# Reading a minibinder interface with a SinR family protein

Our target was a SinR family protein from Pseudomonadota, possibly a single domain of it.

Target sequence: MAVYVVTWNLNKEGAAYTTARATFLKHLAKYDNTQDSGLETVRWISTNESAQQVSDYLRQKLDDNDRLFVSKVVSGTHAGWLEKSVWTWIDARL

Starting minibinder: MSMREMEELMDRGDISDRQLDAAMDMVLRAKAAGDEELFRRYARLFERMIPVYLASRRRRMAQ

Backbone model:
Amino acid sequence: MAVYVVTWNLNKEGAAYTTARATFLKHLAKYDNTQDSGLETVRWISTNESAQQVSDYLRQKLDDNDRLFVSKVVSGTHAGWLEKSVWTWIDARL
Amino acid sequence: MSMREMEELMDRGDISDRQLDAAMDMVLRAKAAGDEELFRRYARLFERMIPVYLASRRRRMAQ
């Protein structure tokens, strides 16, 4: 099992953005995941899949104007300013 | 599915795959109807359901 940080940008406005976000988050729910309420376009996921497999899957609900970045969290190499529950979620799965 | 039903599912803390799918369908139906306020309300509730759904799924898989 690995933890990945996933970040994206949905290059859309108004109702189109709201729909695309709901669609993407529904798709992302394939993976167990968590978010910090202050980081609107960031989630941490837990999976046995590779970063490439995760990226390929998540791209299915993005278009050419969108962006996606997936990176593995390595124990002892991460820091930040997050809600305590997010840290607990991440640390339990590393 | 109504907004009240979505809130009740969140309060109970038990959301199935089918129920999450049904909630997403309501977001899409509200958008298609052109009711902007209803659409935004459904979308907000749907996003709030996600963490509850994930916790519910974790419990089911642990059994």
């Amino acid at each position: 099992m690995a933890v990945y940080v996933v970040t994206w940008n949905l290059n859309k406005e108004g109702a189109a953005y709201t729909t695309a976000r709901a669609t993407f988050l529904k798709h992302l729910a394939k993976y167990d995941n968590t978010q910090d309420s202050g980081l609107e376009t960031v989630r941490w996921i837990s999976t046995n899949e590779s970063a490439q497999q995760v990226s390929d899957y998540l791209r299915q609900k993005l278009d050419d104007n969108d962006r996606l970045f997936v990176s593995k969290v390595v124990s002892g190499t991460h820091a930040g300013w997050l809600e305590k529950s997010v840290w607990t979620w991440i640390d339990a799965r590393l | 599915m109504s907004m009240r039903e979505m809130e009740e599912l969140m309060d109970r803390g038990d959301i199935s795959d089918r129920q999450l799918d049904a909630a997403m369908d309501m977001v899409l139906r509200a958008k298609a109807a052109g009711d902007e306020e209803l659409f935004r309300r459904y979308a907000r509730l749907f996003e709030r359901m996600i963490p509850v759904y994930l916790a519910s799924r974790r419990r089911r898989m642990a059994q």

Every structure and binding change here came from a computer model's assessment of predicted interfaces, and none was measured.

## Round 1: M24W

Let's begin on the binder's second helix, where Met24, resting against the target's Ala22 and Thr23, became tryptophan. Predicted affinity hardly moved, so the starting design remained the baseline. The ring also reached target Lys26, but binder Leu20 lost Lys26 and binder Phe46 lost Ala22, perhaps cancelling the gain.

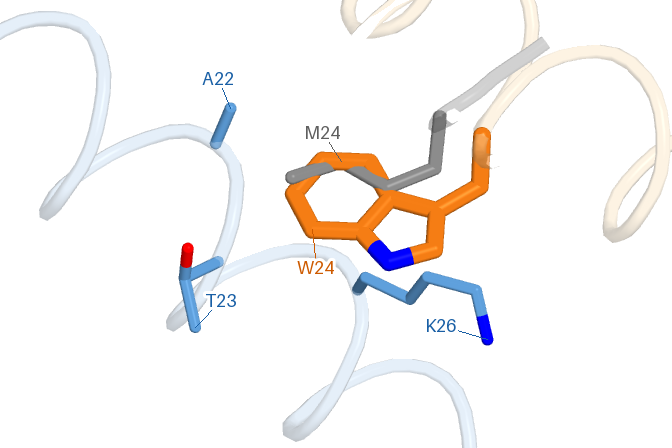
M24W beside target Ala22, Thr23 and Lys26, with the old side chain gray, the new one orange and target residues blue. Throughout, dashed lines are the polar contacts of just the one model drawn; some don't hold up in repeat predictions, and the text doesn't count them.

## Round 2: M24L+E47L

Next, leucine replaced both Met24 and Glu47, a third-helix residue that formed a salt bridge with target Arg21 and lay against Leu25. The pair underperformed badly in silico and was dropped. The model could not place the binder reliably. Losing the bridge was a plausible cause, although neither mutation was tested alone.

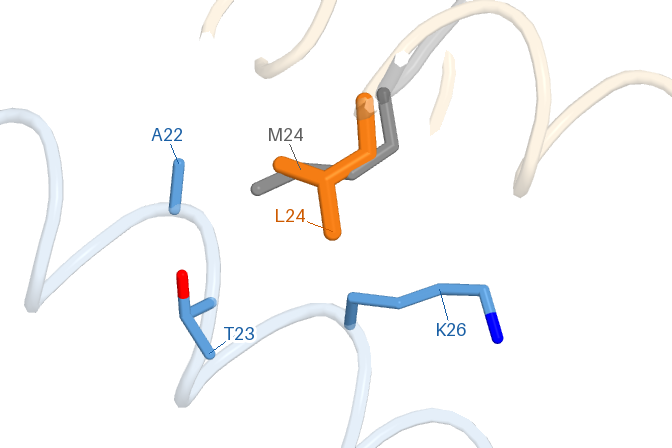
M24L with target Ala22, Thr23 and Lys26.

## Round 3: R57M

Further along the third helix, Arg57 hydrogen-bonded to the target backbone at Ala29 and Lys30. With methionine there, predicted affinity was far lower, and arginine stayed. No dependable binding arrangement emerged, probably because methionine's side chain cannot donate hydrogen bonds to backbone oxygens.

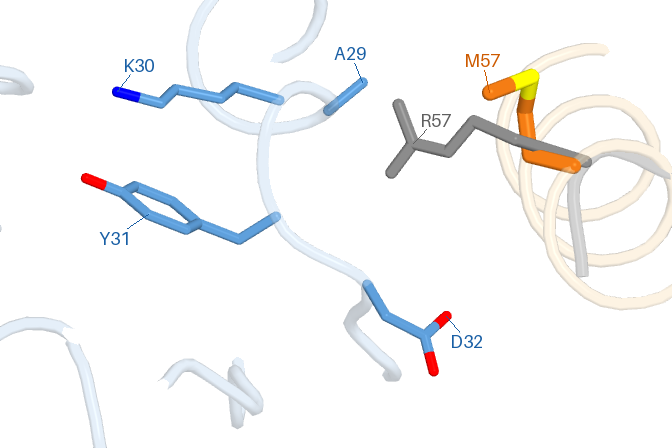
R57M laid onto the baseline pose, near target Ala29 and Lys30.

## Round 4: F39H+E47G

Phe39, on the third helix, covered target Ala15, Thr18 and Thr19. It became histidine, while Glu47, the partner of target Arg21, became glycine. The modelled interface deteriorated sharply, leaving the binder's position uncertain and the baseline unchanged. Glycine removed a charge and can weaken a helix, but histidine may have contributed too.

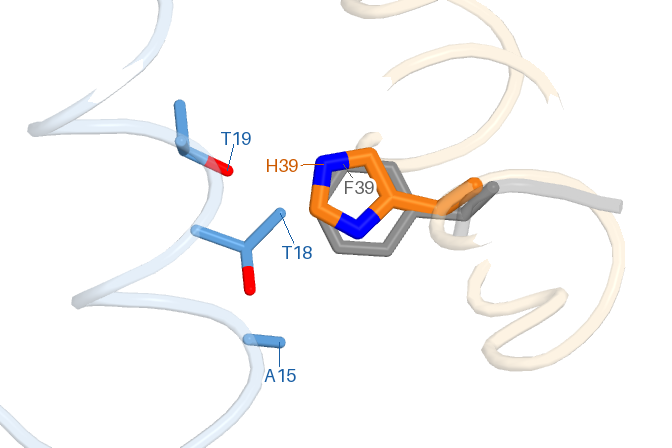
F39H laid onto the baseline pose, near target Ala15, Thr18 and Thr19.

## Round 5: R57F

Back at Arg57, phenylalanine took the place of the side chain that held the target backbone. This mutation was expected to reduce affinity greatly and was discarded. Again there was no trustworthy pose, suggesting that a ring could not stand in for hydrogen bonds either.

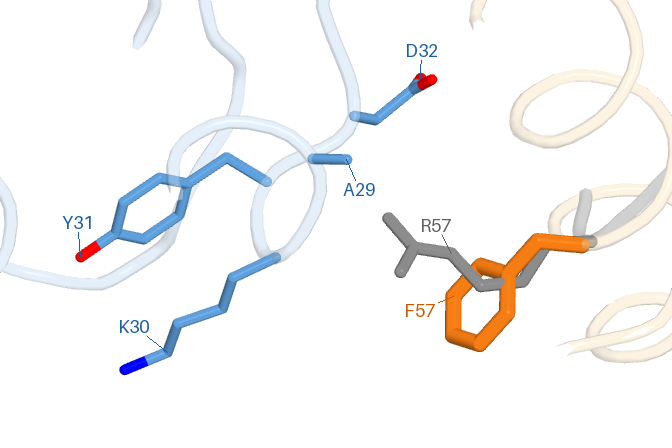
R57F superimposed on the baseline pose, beside target Ala29 and Lys30.

## Round 6: D21Y+F39H

Asp21, on the second helix, formed a salt bridge with target Lys26. It became tyrosine, and histidine again replaced Phe39 over target Ala15, Thr18 and Thr19. Predicted affinity fell steeply, so neither was kept. The complex could not be modelled with confidence, and the lost charge, the more polar ring at position 39, or both could have been responsible.

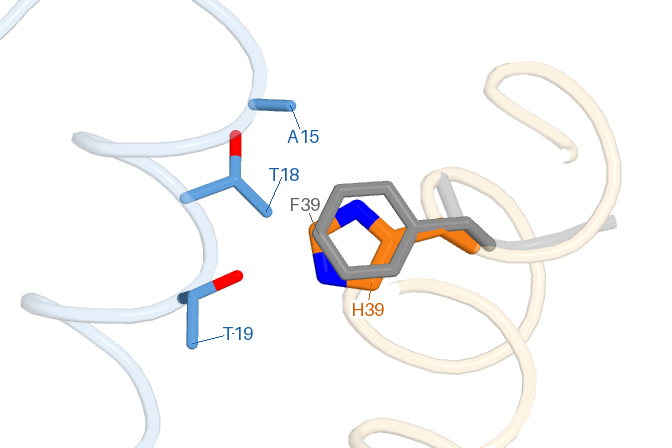
F39H superimposed on the baseline pose, beside target Ala15, Thr18 and Thr19.

## Round 7: M24H

Now Met24, still against target Ala22 and Thr23, became histidine. This variant outperformed the baseline in silico and took its place.

His24 kept that packing, reached target Lys26 and hydrogen-bonded to Thr23. Binder Asp21 also settled against Lys26 as Leu20 left it, and binder Lys31 lost its hydrogen bond to target Thr19. Since tryptophan had reached Lys26 without benefit, the bond to the Thr23 side chain was the likelier advantage.

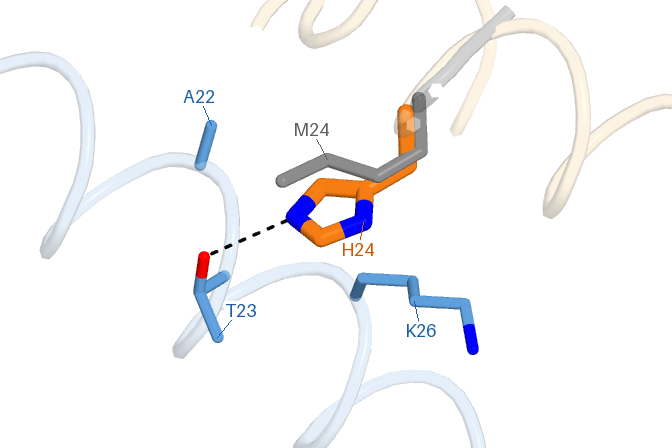
M24H with target Ala22, Thr23 and Lys26.

## Round 8: R57W

With His24 in place, tryptophan replaced Arg57, the donor to the backbone of target Ala29 and Lys30. Predicted affinity was much lower, and the baseline held. Trp57 leaned on target Asp32, but its predecessor's hydrogen bonds were gone. New contacts, from binder Leu20 to target Lys26 and binder Arg58 to the target's Asn33 backbone, apparently could not compensate.

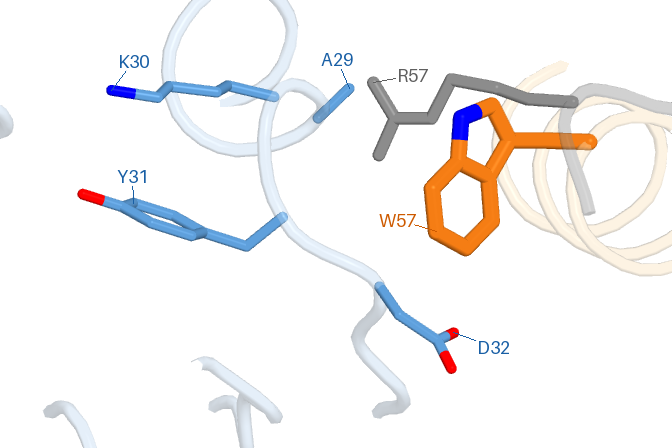
R57W with target Ala29, Lys30, Tyr31 and Asp32.

## Round 9: L54I

Leu54, on the third helix, nestled against target Ala29 and Asn33. Its isomer isoleucine underperformed in silico and was set aside. Ile54 touched only Ala29, so branching nearer the backbone probably cost it the reach to Asn33.

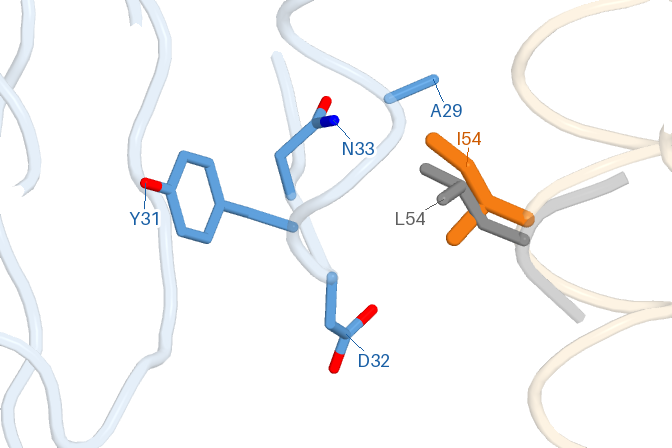
L54I with target Ala29 and Asn33.

## Round 10: F39A+M61A

Here alanine replaced both Phe39, by now touching target Ala15 and Thr18, and Met61, which had no consistent target contact. The modelled interface improved, and both mutations entered the baseline.

Ala39 only grazed Thr18, while binder Glu36 gained packing with target Ala15, and binder Glu47 with target Arg21. Removing the ring may have let the third helix sit closer, but the effects of the two mutations were not separated.

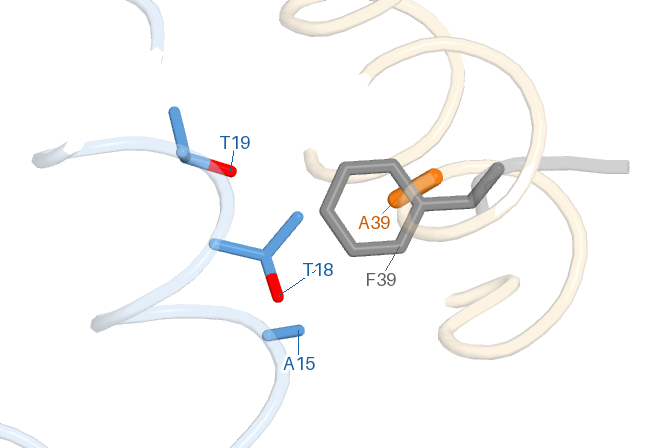
F39A with target Ala15, Thr18 and Thr19.

## Round 11: K31A

Lys31, on the second helix, lay across target Ala15 and Thr19. Shortening it to alanine was expected to enhance affinity, and this became the baseline.

Ala31 merely brushed those residues, but look at its neighbours: binder Val27 met target Ala22, Leu28 met Thr19, and Glu36 met Gly14, although Asp21 lost its packing against Lys26. A small, helix-friendly residue seemed to let the surrounding surface fit more snugly.

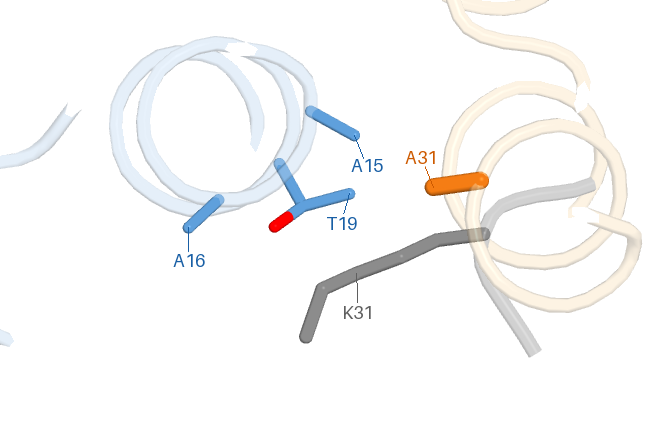
K31A with target Ala15, Ala16 and Thr19.

## Round 12: V27Q+A31Y

Val27, against target Thr19 and Ala22, became glutamine, and the lightly engaged Ala31 became tyrosine. Predicted affinity was lower, so the baseline stood.

Gln27 hydrogen-bonded to Thr19 but left Ala22, Tyr31 covered target Ala15, Ala16 and Thr19, and binder Arg40 reached target Thr18. Meanwhile, binder Leu28 lost Thr19 and Glu36 lost Gly14. The added bulk may have spoiled the close fit despite making new contacts.

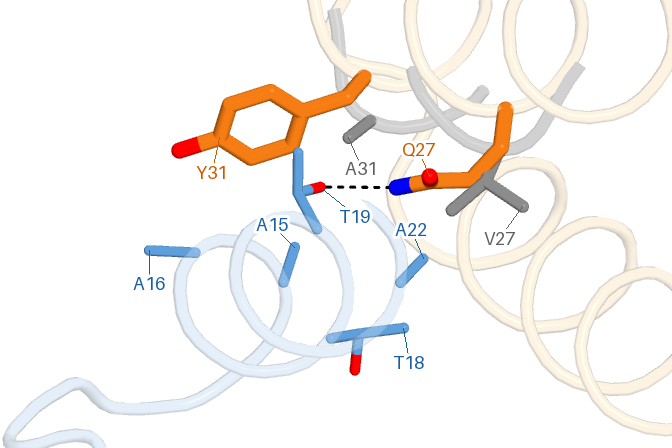
V27Q+A31Y with target Ala15, Ala16, Thr19 and Ala22.

## Round 13: R58Y

Binder Arg58 formed a salt bridge with target Asp32 but also sat near the like-charged target Arg93. Tyrosine here left predicted affinity about level and was not adopted. It made no lasting target contact, and binder Leu54 lost target Asn33. Relief from repulsion may have offset those losses.

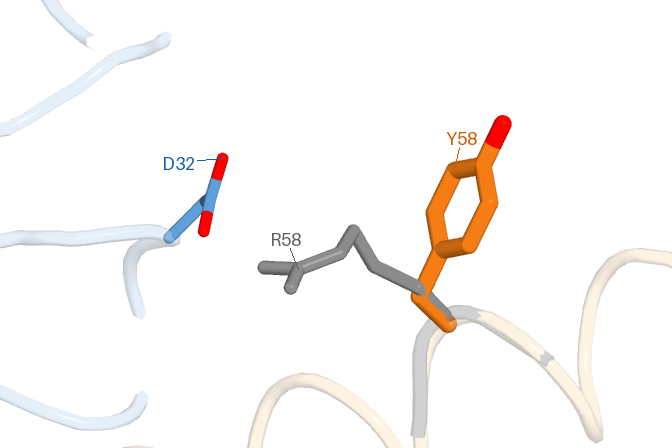
R58Y with target Asp32.

## Round 14: A39M

Ala39, just skimming target Thr18, became methionine. The variant matched the baseline in silico, more or less, and alanine stayed. Met39 packed against target Ala15 and Thr18, but binder Val27 lost Thr19 and Ala22, and binder Glu36 lost Gly14, apparently an even trade.

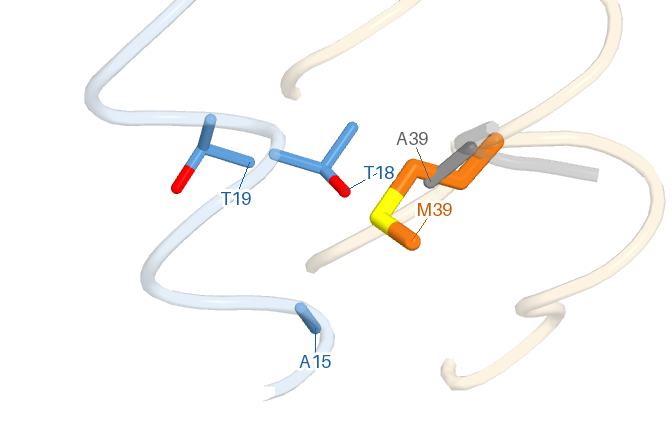
A39M with target Ala15, Thr18 and Thr19.

## Round 15: V27I+L38G

Isoleucine replaced Val27 beside target Thr19 and Ala22, and glycine replaced Leu38, a third-helix residue without a regular target partner. Predicted affinity was essentially unchanged, and neither was carried forward. Ile27 kept valine's partners, and binder His24 gained a hydrogen bond to the target's Thr23 backbone. The contacts did not explain why that brought no benefit.

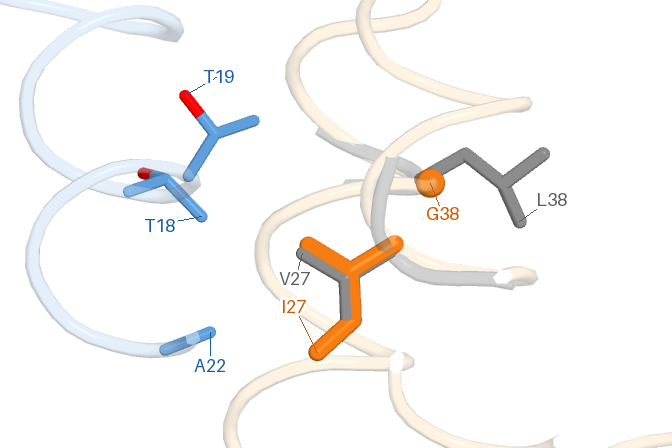
V27I+L38G with target Thr18, Thr19 and Ala22.

## Round 16: E47K

Glu47 rested on target Arg21 and Leu25, pairing its charge with the arginine. When it became lysine, the modelled interface deteriorated severely, so glutamate remained. Lys47 found a salt bridge with target Glu40, but put a positive charge beside Arg21. This single mutation pointed to the Arg21 pairing as important, consistent with the earlier leucine and glycine variants.

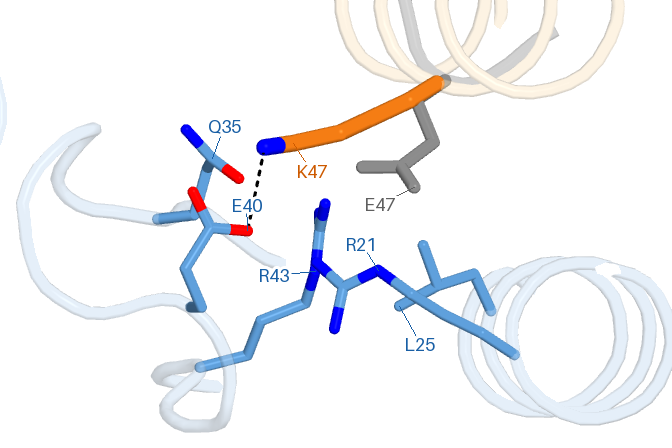
E47K with target Arg21, Leu25 and Glu40.

## Round 17: H24W+I50W

Tryptophan replaced both His24, hydrogen-bonded to target Thr23, and Ile50, which sat on target Leu25 from the third helix. The pair was expected to reduce affinity drastically and was rejected. The model found no convincing placement. Tryptophan at position 24 had earlier matched methionine, so crowding at position 50 was a reasonable suspect, on top of losing histidine's hydrogen bond.

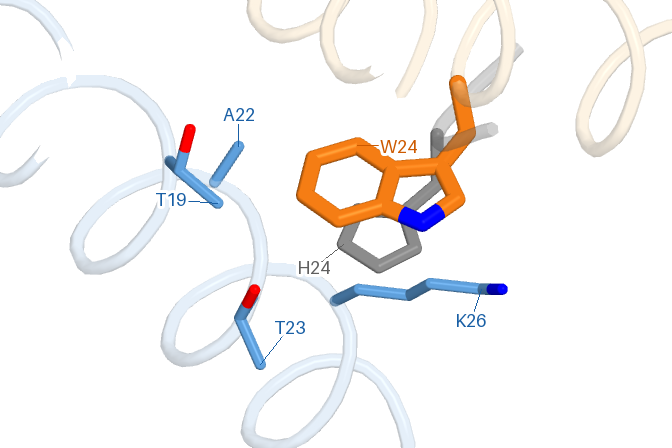
H24W with target Thr19, Ala22, Thr23 and Lys26.

## M24H+K31A+F39A+M61A

The best design overall was the baseline from round 11. It far outperformed the starting design in silico, with a confidently predicted interface.

Final sequence: MSMREMEELMDRGDISDRQLDAAHDMVLRAAAAGDEELARRYARLFERMIPVYLASRRRRAAQ

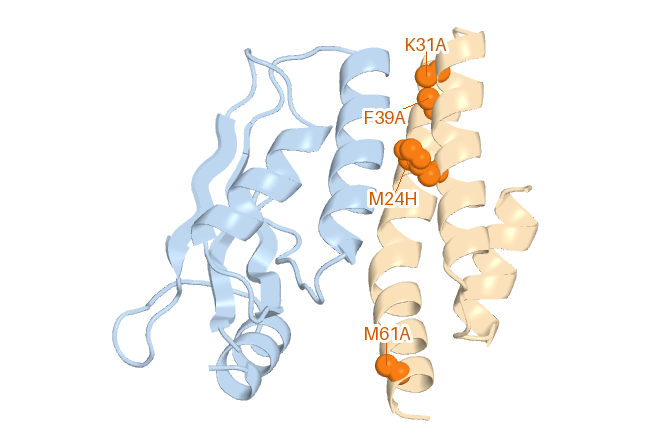
The whole final complex, with the target pale blue, the binder pale orange and side chains that differ from the start as orange spheres.

So what did this target want? On the binder's third helix, the predictions favored arginine at 57 for the target backbone at Ala29 and Lys30, and an acidic residue at 47 facing target Arg21. Leucine suited position 54 better than isoleucine. Phe46 and Ile50 supplied hydrophobic packing, although neither was tested alone, while Arg58 appeared replaceable.

On the second helix, the predictions favored histidine at 24, combining packing with a hydrogen bond to target Thr23, alongside the retained Asp21 opposite target Lys26. Near target Ala15 and Thr19, alanine at 31 seemed to let binder Val27 and Leu28 engage, and alanine sufficed at 39.

The clearest things to avoid, by these predictions, were hydrophobic replacements at 57 and a positive charge at 47. Paired mutations also cautioned, less certainly, against a large ring at 50 and against enlarging 27 and 31 together.